The antibody Fv covered two neighbouring areas of Lin-28 homolog B: a strand surface with exposed phenylalanines, and a loop rich in arginine and lysine. All structures and outcomes described here were computed by a prediction model, not measured, and real binding may differ.

Target sequence: VLILSTAFFYVVCTCDEEPFEPILAGSGYCKWFNVRMGFGFISMTSSEGKPVDPPLDVFVHQSKLVMEGFRSLREGEQVEFTFKRSSKGLESLRVTGPGGGPCSGSDRRPKGKAPPLKHHFKGIIDHH

Starting Fv: VH: EVQLQESGPSLVKPSQTLSLTCSVTGDSWVNFLLSWIRKFPGNKLEYMGYINYNDGTDYHPSLKSRISITRDTSKNQHYLQLSSVTTEDTATYYCANLQPEYWGEGTLVTVSA VL: DIVLTQSPATLSVTPGDSVSLSCRASQSVDDDLHWYQQKSHESPRLLIKYASIRMSGIPSRFSGSGSGTDFTLSINSVETEDFGMYFCQQDDKDHLTFGGGTKLEIK

Predicted starting complex, target first:
Amino acid sequence: VLILSTAFFYVVCTCDEEPFEPILAGSGYCKWFNVRMGFGFISMTSSEGKPVDPPLDVFVHQSKLVMEGFRSLREGEQVEFTFKRSSKGLESLRVTGPGGGPCSGSDRRPKGKAPPLKHHFKGIIDHH
Amino acid sequence: EVQLQESGPSLVKPSQTLSLTCSVTGDSWVNFLLSWIRKFPGNKLEYMGYINYNDGTDYHPSLKSRISITRDTSKNQHYLQLSSVTTEDTATYYCANLQPEYWGEGTLVTVSA
Amino acid sequence: DIVLTQSPATLSVTPGDSVSLSCRASQSVDDDLHWYQQKSHESPRLLIKYASIRMSGIPSRFSGSGSGTDFTLSINSVETEDFGMYFCQQDDKDHLTFGGGTKLEIK
Repeated sequence: VLILSTAFFYVVCTCDEEPFEPILAGSGYCKWFNVRMGFGFISMTSSEGKPVDPPLDVFVHQSKLVMEGFRSLREGEQVEFTFKRSSKGLESLRVTGPGGGPCSGSDRRPKGKAPPLKHHFKGIIDHH
Repeated sequence: EVQLQESGPSLVKPSQTLSLTCSVTGDSWVNFLLSWIRKFPGNKLEYMGYINYNDGTDYHPSLKSRISITRDTSKNQHYLQLSSVTTEDTATYYCANLQPEYWGEGTLVTVSA
Repeated sequence: DIVLTQSPATLSVTPGDSVSLSCRASQSVDDDLHWYQQKSHESPRLLIKYASIRMSGIPSRFSGSGSGTDFTLSINSVETEDFGMYFCQQDDKDHLTFGGGTKLEIK
């Protein structure tokens, strides 16, 4: 118990390194998604199998969407996702359509901005 | 619920820097997506710029040489600085999300000698 | 920048009248045109997004139409709480712009 559990308990109980944030499963629908900026919010209606009422907002970046082609969400689109709490709120980690299939996405496309192939390290890249 | 509130001086002299703070409350990701908009006397609205989820900024070209938008997410605060102001910068200043759907109450700033 | 021209500048009506507010863009913005209401001493409120999609909680007497360069906000049977400023806004191009506004006032 002590030796095998000590490594586990040490990691869980120590406060001097990398706090653990659990990865949770949720579902809901796209609240809005801005294709020019490459991000939006999900209204989460279920977390870990339990209803969420009122829905909670979960941040979604286009890089987390499971789909082919241009990554986006359509307003009202049903989604399933994993998420965690970050210093900035709830953040999605992997987003699919119902049953783990690809997201449907929006018909809108970015206009008048640099191509989405620019480097991703500052908000300027979000001219995307 | 998300709430936005502007604060700062109501009177600034020409050539000085206008500095405003937007305080954000609620559990929304609005802290990732905040813009500044101003309303001139005569009801004209002007979009000034935004700060994005990764601290990148985009400014209206007419203001680019004078404007700075920054934030401190640990304080849930966003900041506007506008340098070298003139009486033509007299306006009500709003912080808002990008769409914008959520707006602050606005703060009137008068630039006068 | 895209210029949005709103007309009329002022519209004086009696409660119960139906009205149309015009917004014309200097070049096509497709359907990336949004409508805001601002009452005295209040912040702007988003009414209609993408030309025709009414926001949740907005009364059904408000409707939007148009695409490209010509857009209309219609208010069917104006109520006393509807008086105030109305702005259109586009985000189709790089820099968001607002129209000059239409003041809806009691006759």

Numbering ran sequentially along each chain, and antibody residues are marked heavy or light. Initially, heavy Trp29, Phe32, Leu33 and Tyr53 together covered target Phe39, Phe41, Phe59 and Lys88, while light-chain aspartates paired with target Arg108 and Lys111. Each candidate was compared with the parent sequence, the best design up to that point.

## Candidate 1

The changes were heavy Phe32Tyr, Tyr53Leu and Asn54Lys. Heavy Phe32 had touched target Phe59 and Lys88; heavy Tyr53 had met target Phe39 and Phe59 and hydrogen-bonded to His61 and Lys88; heavy Asn54 had no steady partner. Predicted binding was essentially unchanged, and the parent sequence stayed. The new tyrosine kept only target Lys88 and the leucine only Phe39, losses that left the tie unexplained.

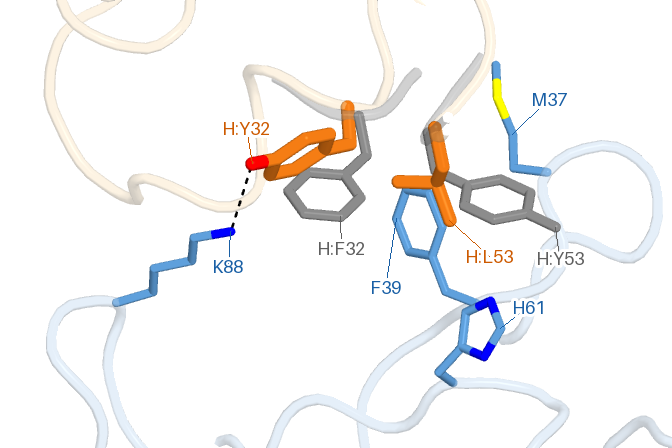
Heavy Tyr53Leu and Phe32Tyr, with old side chains (gray) overlaid on the new pose (orange), beside target Phe39, His61 and Lys88 (blue). The close-ups each come from a single predicted structure, whose polar contacts are dashed; a bond that most other predictions lack is treated as absent in the text.

## Candidate 2

Light Asp32Phe replaced a CDR-L1 aspartate salt-bridged to target Arg108 and Lys111. The candidate was predicted to bind more tightly and became the parent sequence. In a shifted pose, the ring lay against target Arg108 and Arg109. Aromatic rings pack well on arginine, which probably outweighed losing those bridges and another between light Asp92 and target Lys111.

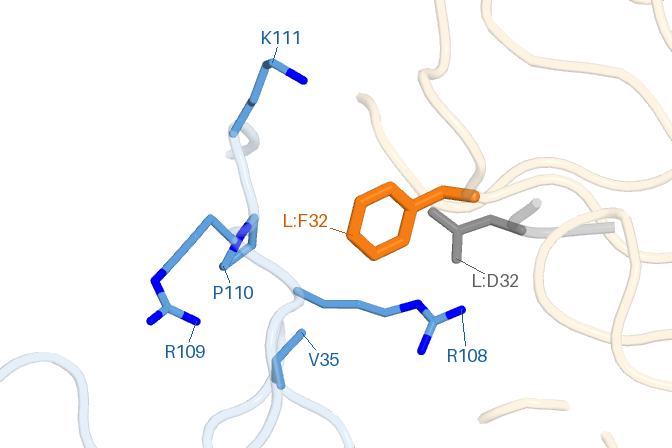
Light Asp32Phe beside target Arg108, Arg109 and Lys111.

## Candidate 3

Heavy Phe32Tyr and Gln99Met accompanied light Asp94Leu. Only the phenylalanine had steady partners: target Phe41, Phe59 and Lys88. Predicted binding was greatly reduced. The tyrosine kept those partners and the leucine reached target Pro115, but heavy Asp27 lost its salt bridge to target Lys31. No single cause could be isolated.

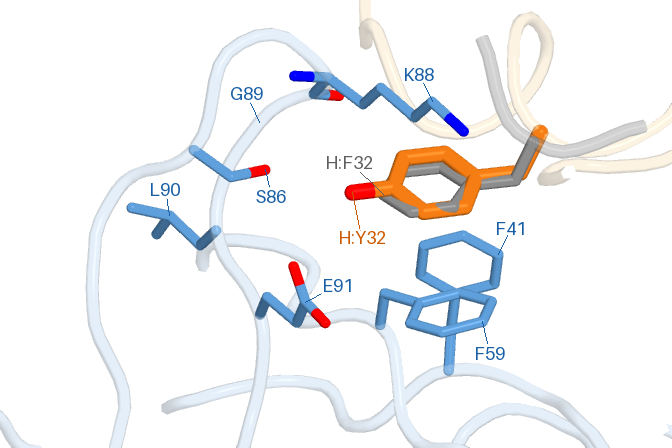
Heavy Phe32Tyr among target Phe41, Phe59 and Lys88.

## Candidate 4

Light Asp30Ala, Ile53Leu and Asp94Asn were combined. Light Asp30 had grazed target Lys111, light Ile53 had grazed target Arg108, and light Asp94 had been unengaged. This candidate markedly underperformed in silico. The pose moved, the alanine made no contact, and the asparagine formed a backbone hydrogen bond to target Arg36. Removing negative charge near a basic surface may have been costly.

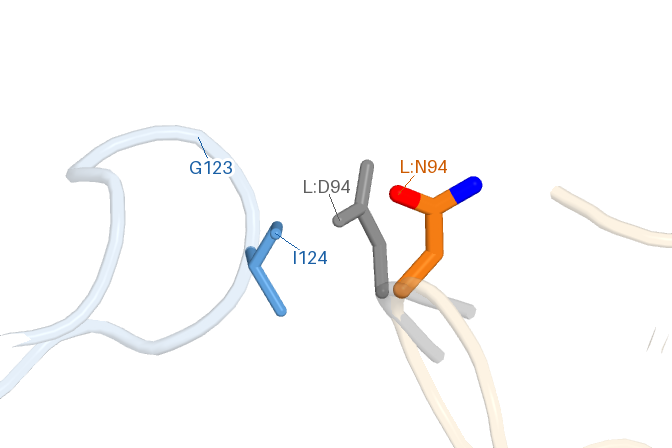
Light Asp94Asn with target Gly123 and Ile124, the old binder overlaid on the new pose.

## Candidate 5

The heavy chain received Asn54Glu, Asp58Gly and Leu98Ile. Only the asparagine had engaged the target, hydrogen-bonding to the Lys118 backbone. The set was predicted to destabilize the complex. None of the new residues made steady contact; glutamate's inability to donate that hydrogen bond possibly contributed.

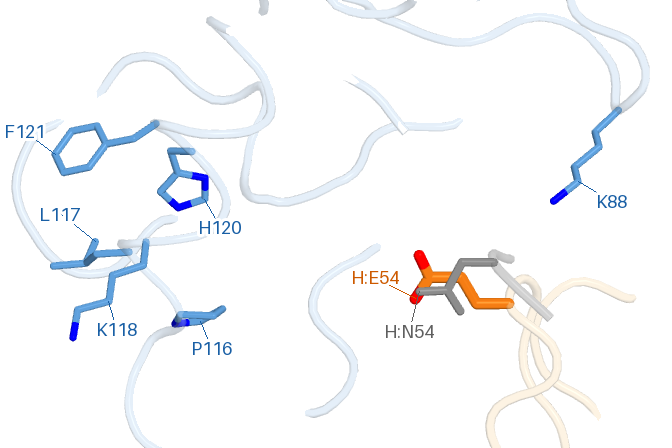
Heavy Asn54Glu near target Leu117, Lys118 and Phe121.

## Candidate 6

Heavy Asp27Ala and Tyr53His came with light Tyr50Phe. Heavy Asp27 had paired with target Lys31, heavy Tyr53 had touched target Phe39, Phe59 and Phe121, and light Tyr50 had rested on target Arg108. Predicted binding fell sharply. The antibody could not be placed reliably, so no contacts were available to explain why.

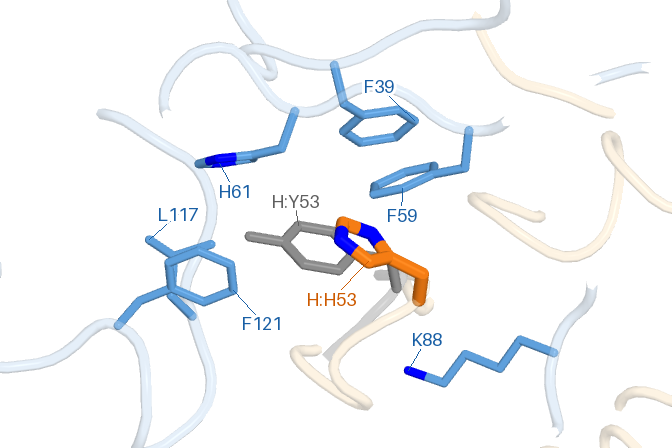
Heavy Tyr53His superimposed on the earlier pose, near target Phe39, Phe59 and His61.

## Candidate 7

Heavy Gln99Met alone altered a CDR-H3 residue with no steady target partner. The Fv was predicted to bind more weakly. Methionine found no partner either, but the pose moved and heavy Asp27 separated from target Lys31, suggesting an indirect effect.

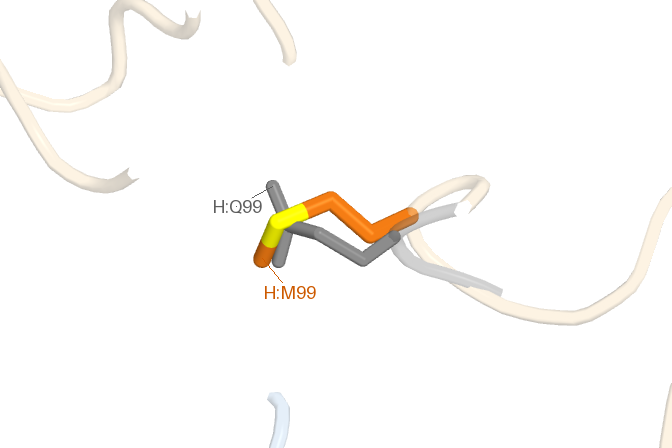
Heavy Gln99Met, with no target residue close enough to draw.

## Candidate 8

Next came heavy Leu33Trp, Asn54Trp and Thr57Val. The leucine had touched target Met37 and Phe39, the asparagine had bonded to the target Lys118 backbone, and the threonine had been free. The combination underperformed in silico. Heavy Trp33 kept the leucine's partners, and heavy Trp54 reached target Phe39, Phe59, His61 and Leu117. However, heavy Phe32 lost target Phe41 and heavy Tyr53 lost target Phe39, perhaps crowded out by the added bulk.

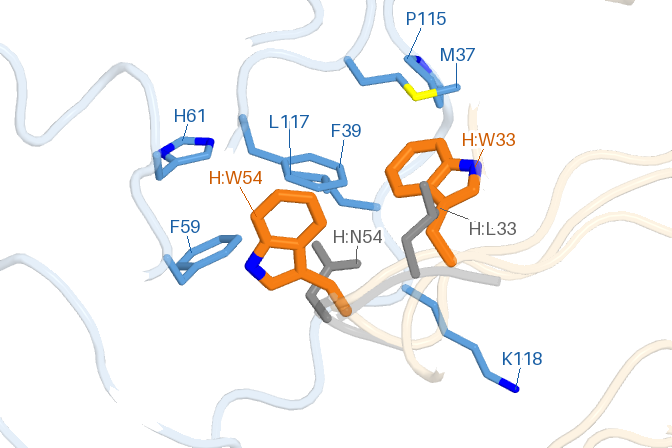
Heavy Asn54Trp and Leu33Trp with target Met37, Phe39, Phe59 and His61.

## Candidate 9

Heavy Leu33Tyr was paired with light Lys49His. The leucine had lain on target Met37 and Phe39, while the lysine had no steady contact in this parent sequence. Predicted binding was reduced. The pose shifted but neither position changed partners, leaving the cause unclear.

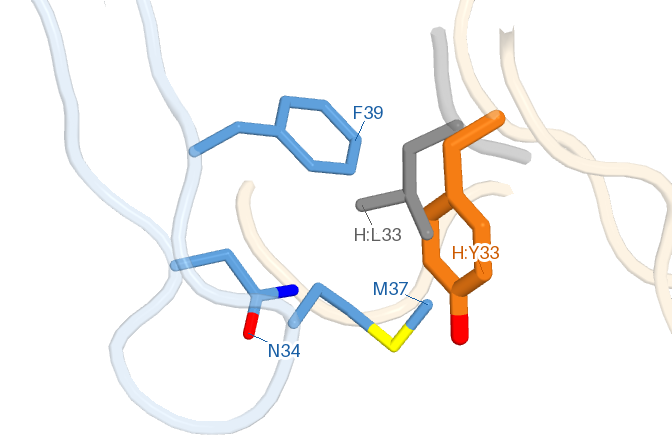
Heavy Leu33Tyr beside target Asn34, Met37 and Phe39.

## Candidate 10

Heavy Leu33Phe, at the same contact with target Met37 and Phe39, was combined with heavy Gln99Met, at a position without contacts. The pair outperformed the parent sequence in silico and was carried forward. Phenylalanine retained both partners, and heavy Leu98 now reached target Trp32 and Phe39. Since the methionine alone had been unfavorable, the ring probably drove the gain, alone or in concert with it, by suiting this nonpolar patch. Heavy Asp27 again lost target Lys31, so that bridge appeared dispensable.

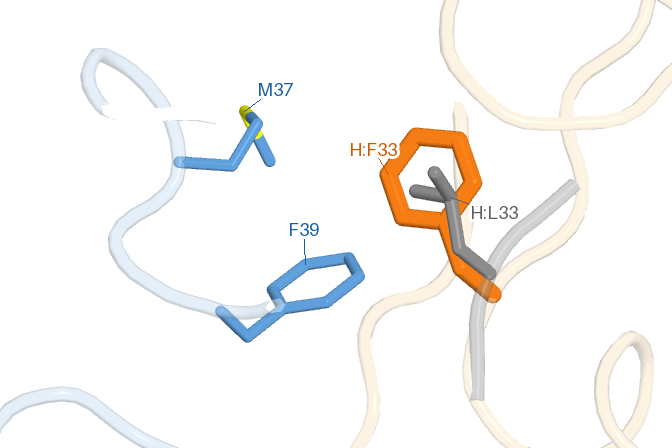
Heavy Leu33Phe beside target Met37 and Phe39.

## Candidate 11

Light Asp91Ala changed a CDR-L3 residue with a backbone hydrogen bond to target Arg36. It was predicted to destabilize the complex. Alanine only brushed the arginine, and heavy Leu98 came away from target Asn34, Met37 and Phe39. The aspartate may have helped position both chains.

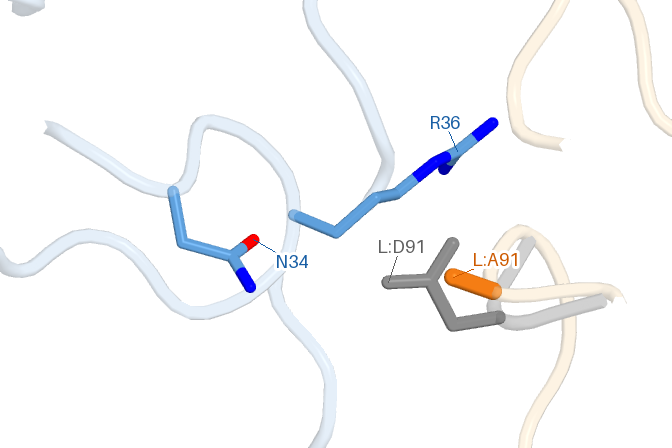
Light Asp91Ala near target Asn34 and Arg36.

## Candidate 12

Light Lys49Asn replaced a framework lysine that, in the current parent sequence, formed a salt bridge with target Glu75. The result was predicted to bind much more weakly. Asparagine scarcely reached the glutamate, and CDR-H1 contacts rearranged. The shorter, neutral side chain likely could not anchor this edge of the interface.

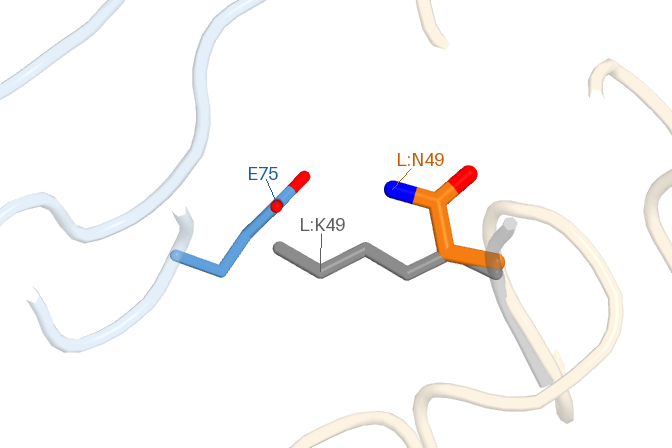
Light Lys49Asn and target Glu75, the old binder overlaid on the new pose.

## Candidate 13

Heavy Asp55Gly joined light Asp92Tyr and Lys93Glu. Heavy Asp55 had grazed target Lys88; light Asp92 had touched target Lys111, with the like charge of light Lys93 nearby. Predicted binding improved, and all three changes were kept. The tyrosine packed against target Pro110 and Lys111, bonding backbone to backbone with the latter, and the glutamate formed a salt bridge to that lysine. Turning repulsion into attraction plausibly helped, although no change was tested alone.

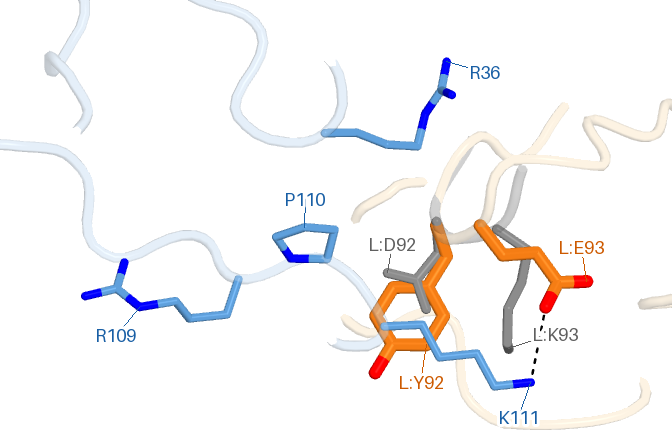
Light Asp92Tyr and Lys93Glu with target Pro110 and Lys111, the old binder overlaid on the new pose.

## Candidate 14

Heavy Ser28Gly, Phe32Tyr and Leu98Ile were made together. On the target, the serine had brushed Lys88, the phenylalanine had touched Phe41, Phe59 and Lys88, and the leucine Met37 and Phe39. The set was predicted to stabilize the complex and entered the parent sequence. Isoleucine kept its partners and tyrosine retained only target Lys88, while heavy Trp29 moved from target Asp57 onto Phe59 and Lys88, gaining a backbone hydrogen bond. This reseating of CDR-H1 may explain the joint gain.

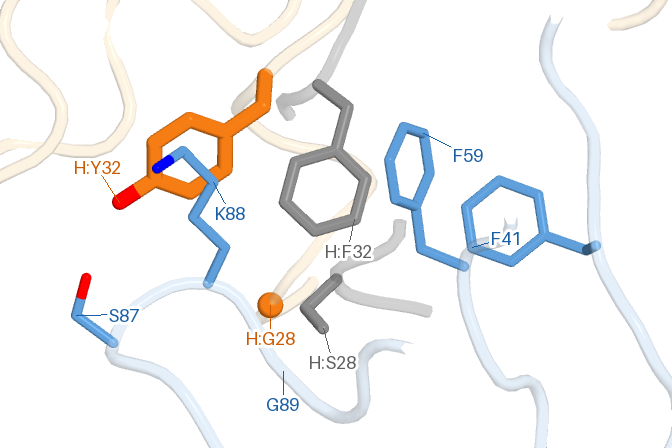
Heavy Phe32Tyr and Ser28Gly near target Phe41, Phe59 and Lys88.

## Candidate 15

Heavy Tyr53Trp and Ile98Trp accompanied light Phe32Tyr. On the target, the old tyrosine had covered Phe39, Phe59 and His61, the isoleucine Met37 and Phe39, and the phenylalanine Val35 and Arg108 through Pro110. Predicted binding stayed about level, so the changes were not adopted. Heavy Trp53 lacked the hydrogen bond to target His61, heavy Trp98 met target Trp32, Phe39 and Phe41, and light Tyr32 traded some packing for a bond to the target Arg109 backbone. Gains and losses may have cancelled.

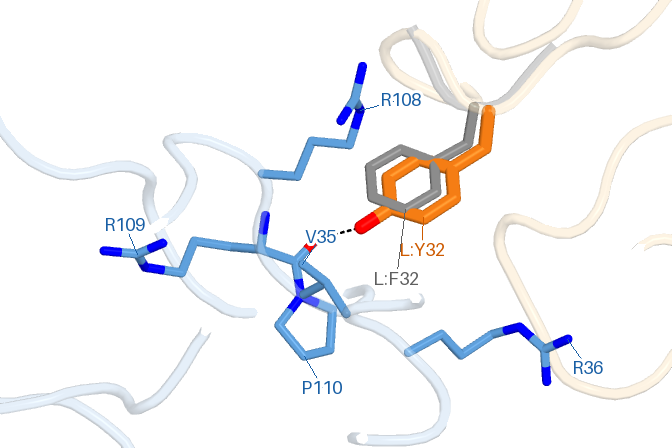
Light Phe32Tyr beside target Val35, Arg108, Arg109 and Pro110.

## Candidate 16

The changes were heavy Trp29Ile and light Tyr92Val. The tryptophan had spanned target Phe41, Phe59 and Lys88 through Leu90, hydrogen-bonding to the backbone there; the tyrosine had covered target Pro110 and Lys111. In silico, the pair underperformed. Isoleucine reached only target Phe41 and valine only Lys111, suggesting that these smaller side chains covered too little surface.

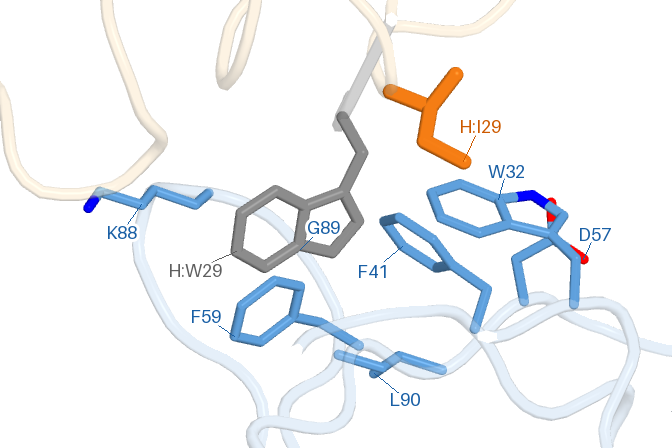
Heavy Trp29Ile among target Phe41, Phe59, Lys88 and Leu90.

## Candidate 17

Light Asp30Ser replaced an aspartate in glancing contact with target Arg109. Predicted binding was about the same, and the parent sequence was retained. Serine made no steady contact, consistent with a peripheral position.

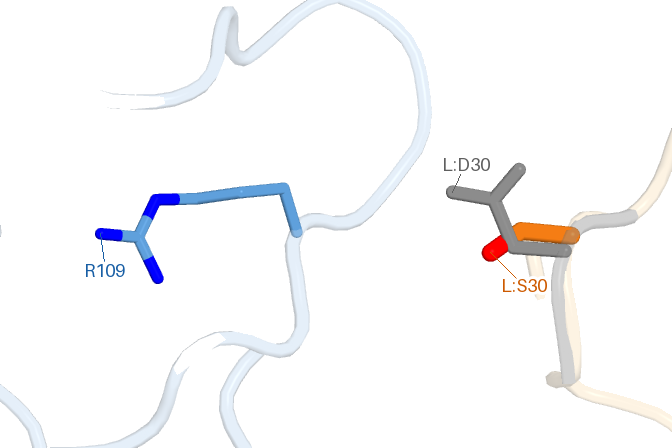
Light Asp30Ser near target Arg109.

## Final design

Candidate 14 was the best overall and was predicted, with a confidently modelled interface, to bind far more tightly than the starting Fv. It carried heavy Ser28Gly, Phe32Tyr, Leu33Phe, Asp55Gly, Leu98Ile and Gln99Met, and light Asp32Phe, Asp92Tyr and Lys93Glu.

Final Fv: VH: EVQLQESGPSLVKPSQTLSLTCSVTGDGWVNYFLSWIRKFPGNKLEYMGYINYNGGTDYHPSLKSRISITRDTSKNQHYLQLSSVTTEDTATYYCANIMPEYWGEGTLVTVSA VL: DIVLTQSPATLSVTPGDSVSLSCRASQSVDDFLHWYQQKSHESPRLLIKYASIRMSGIPSRFSGSGSGTDFTLSINSVETEDFGMYFCQQDYEDHLTFGGGTKLEIK

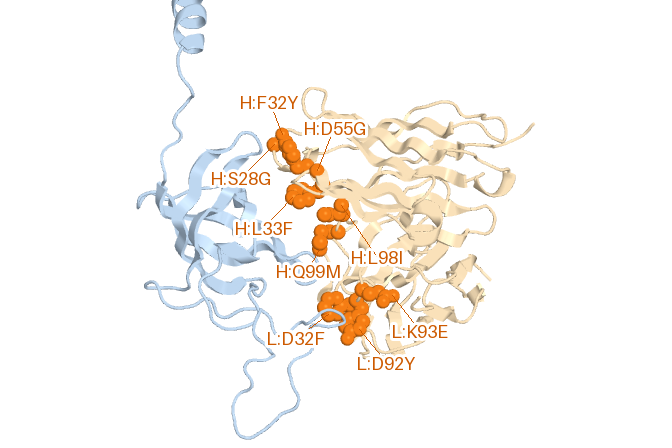
The final complex, with the target pale blue, the binder pale orange and side chains differing from the start as orange spheres.

Over target Phe39, Phe41 and Phe59, the predictions favored aromatic packing: tryptophan at heavy 29, phenylalanine at heavy 33, and a nonpolar neighbour at heavy 98. Tyrosine at heavy 53 added a hydrogen bond to target His61, although leucine and tryptophan were tolerated in combinations.

Along the basic loop, they favored rings at light 32 and 92, flanked by acids at light 31 and 93 for target Arg108 and Lys111. Single changes supported keeping light Lys49 opposite target Glu75 and light Asp91 beside target Arg36.

The predictions argued against shortening and neutralizing those last two anchors. More tentatively, because the changes came in groups, they disfavored shrinking heavy 29 and light 92, crowding heavy 33 and 54 with tryptophans, and removing light-chain acids without adding aromatic packing in their place.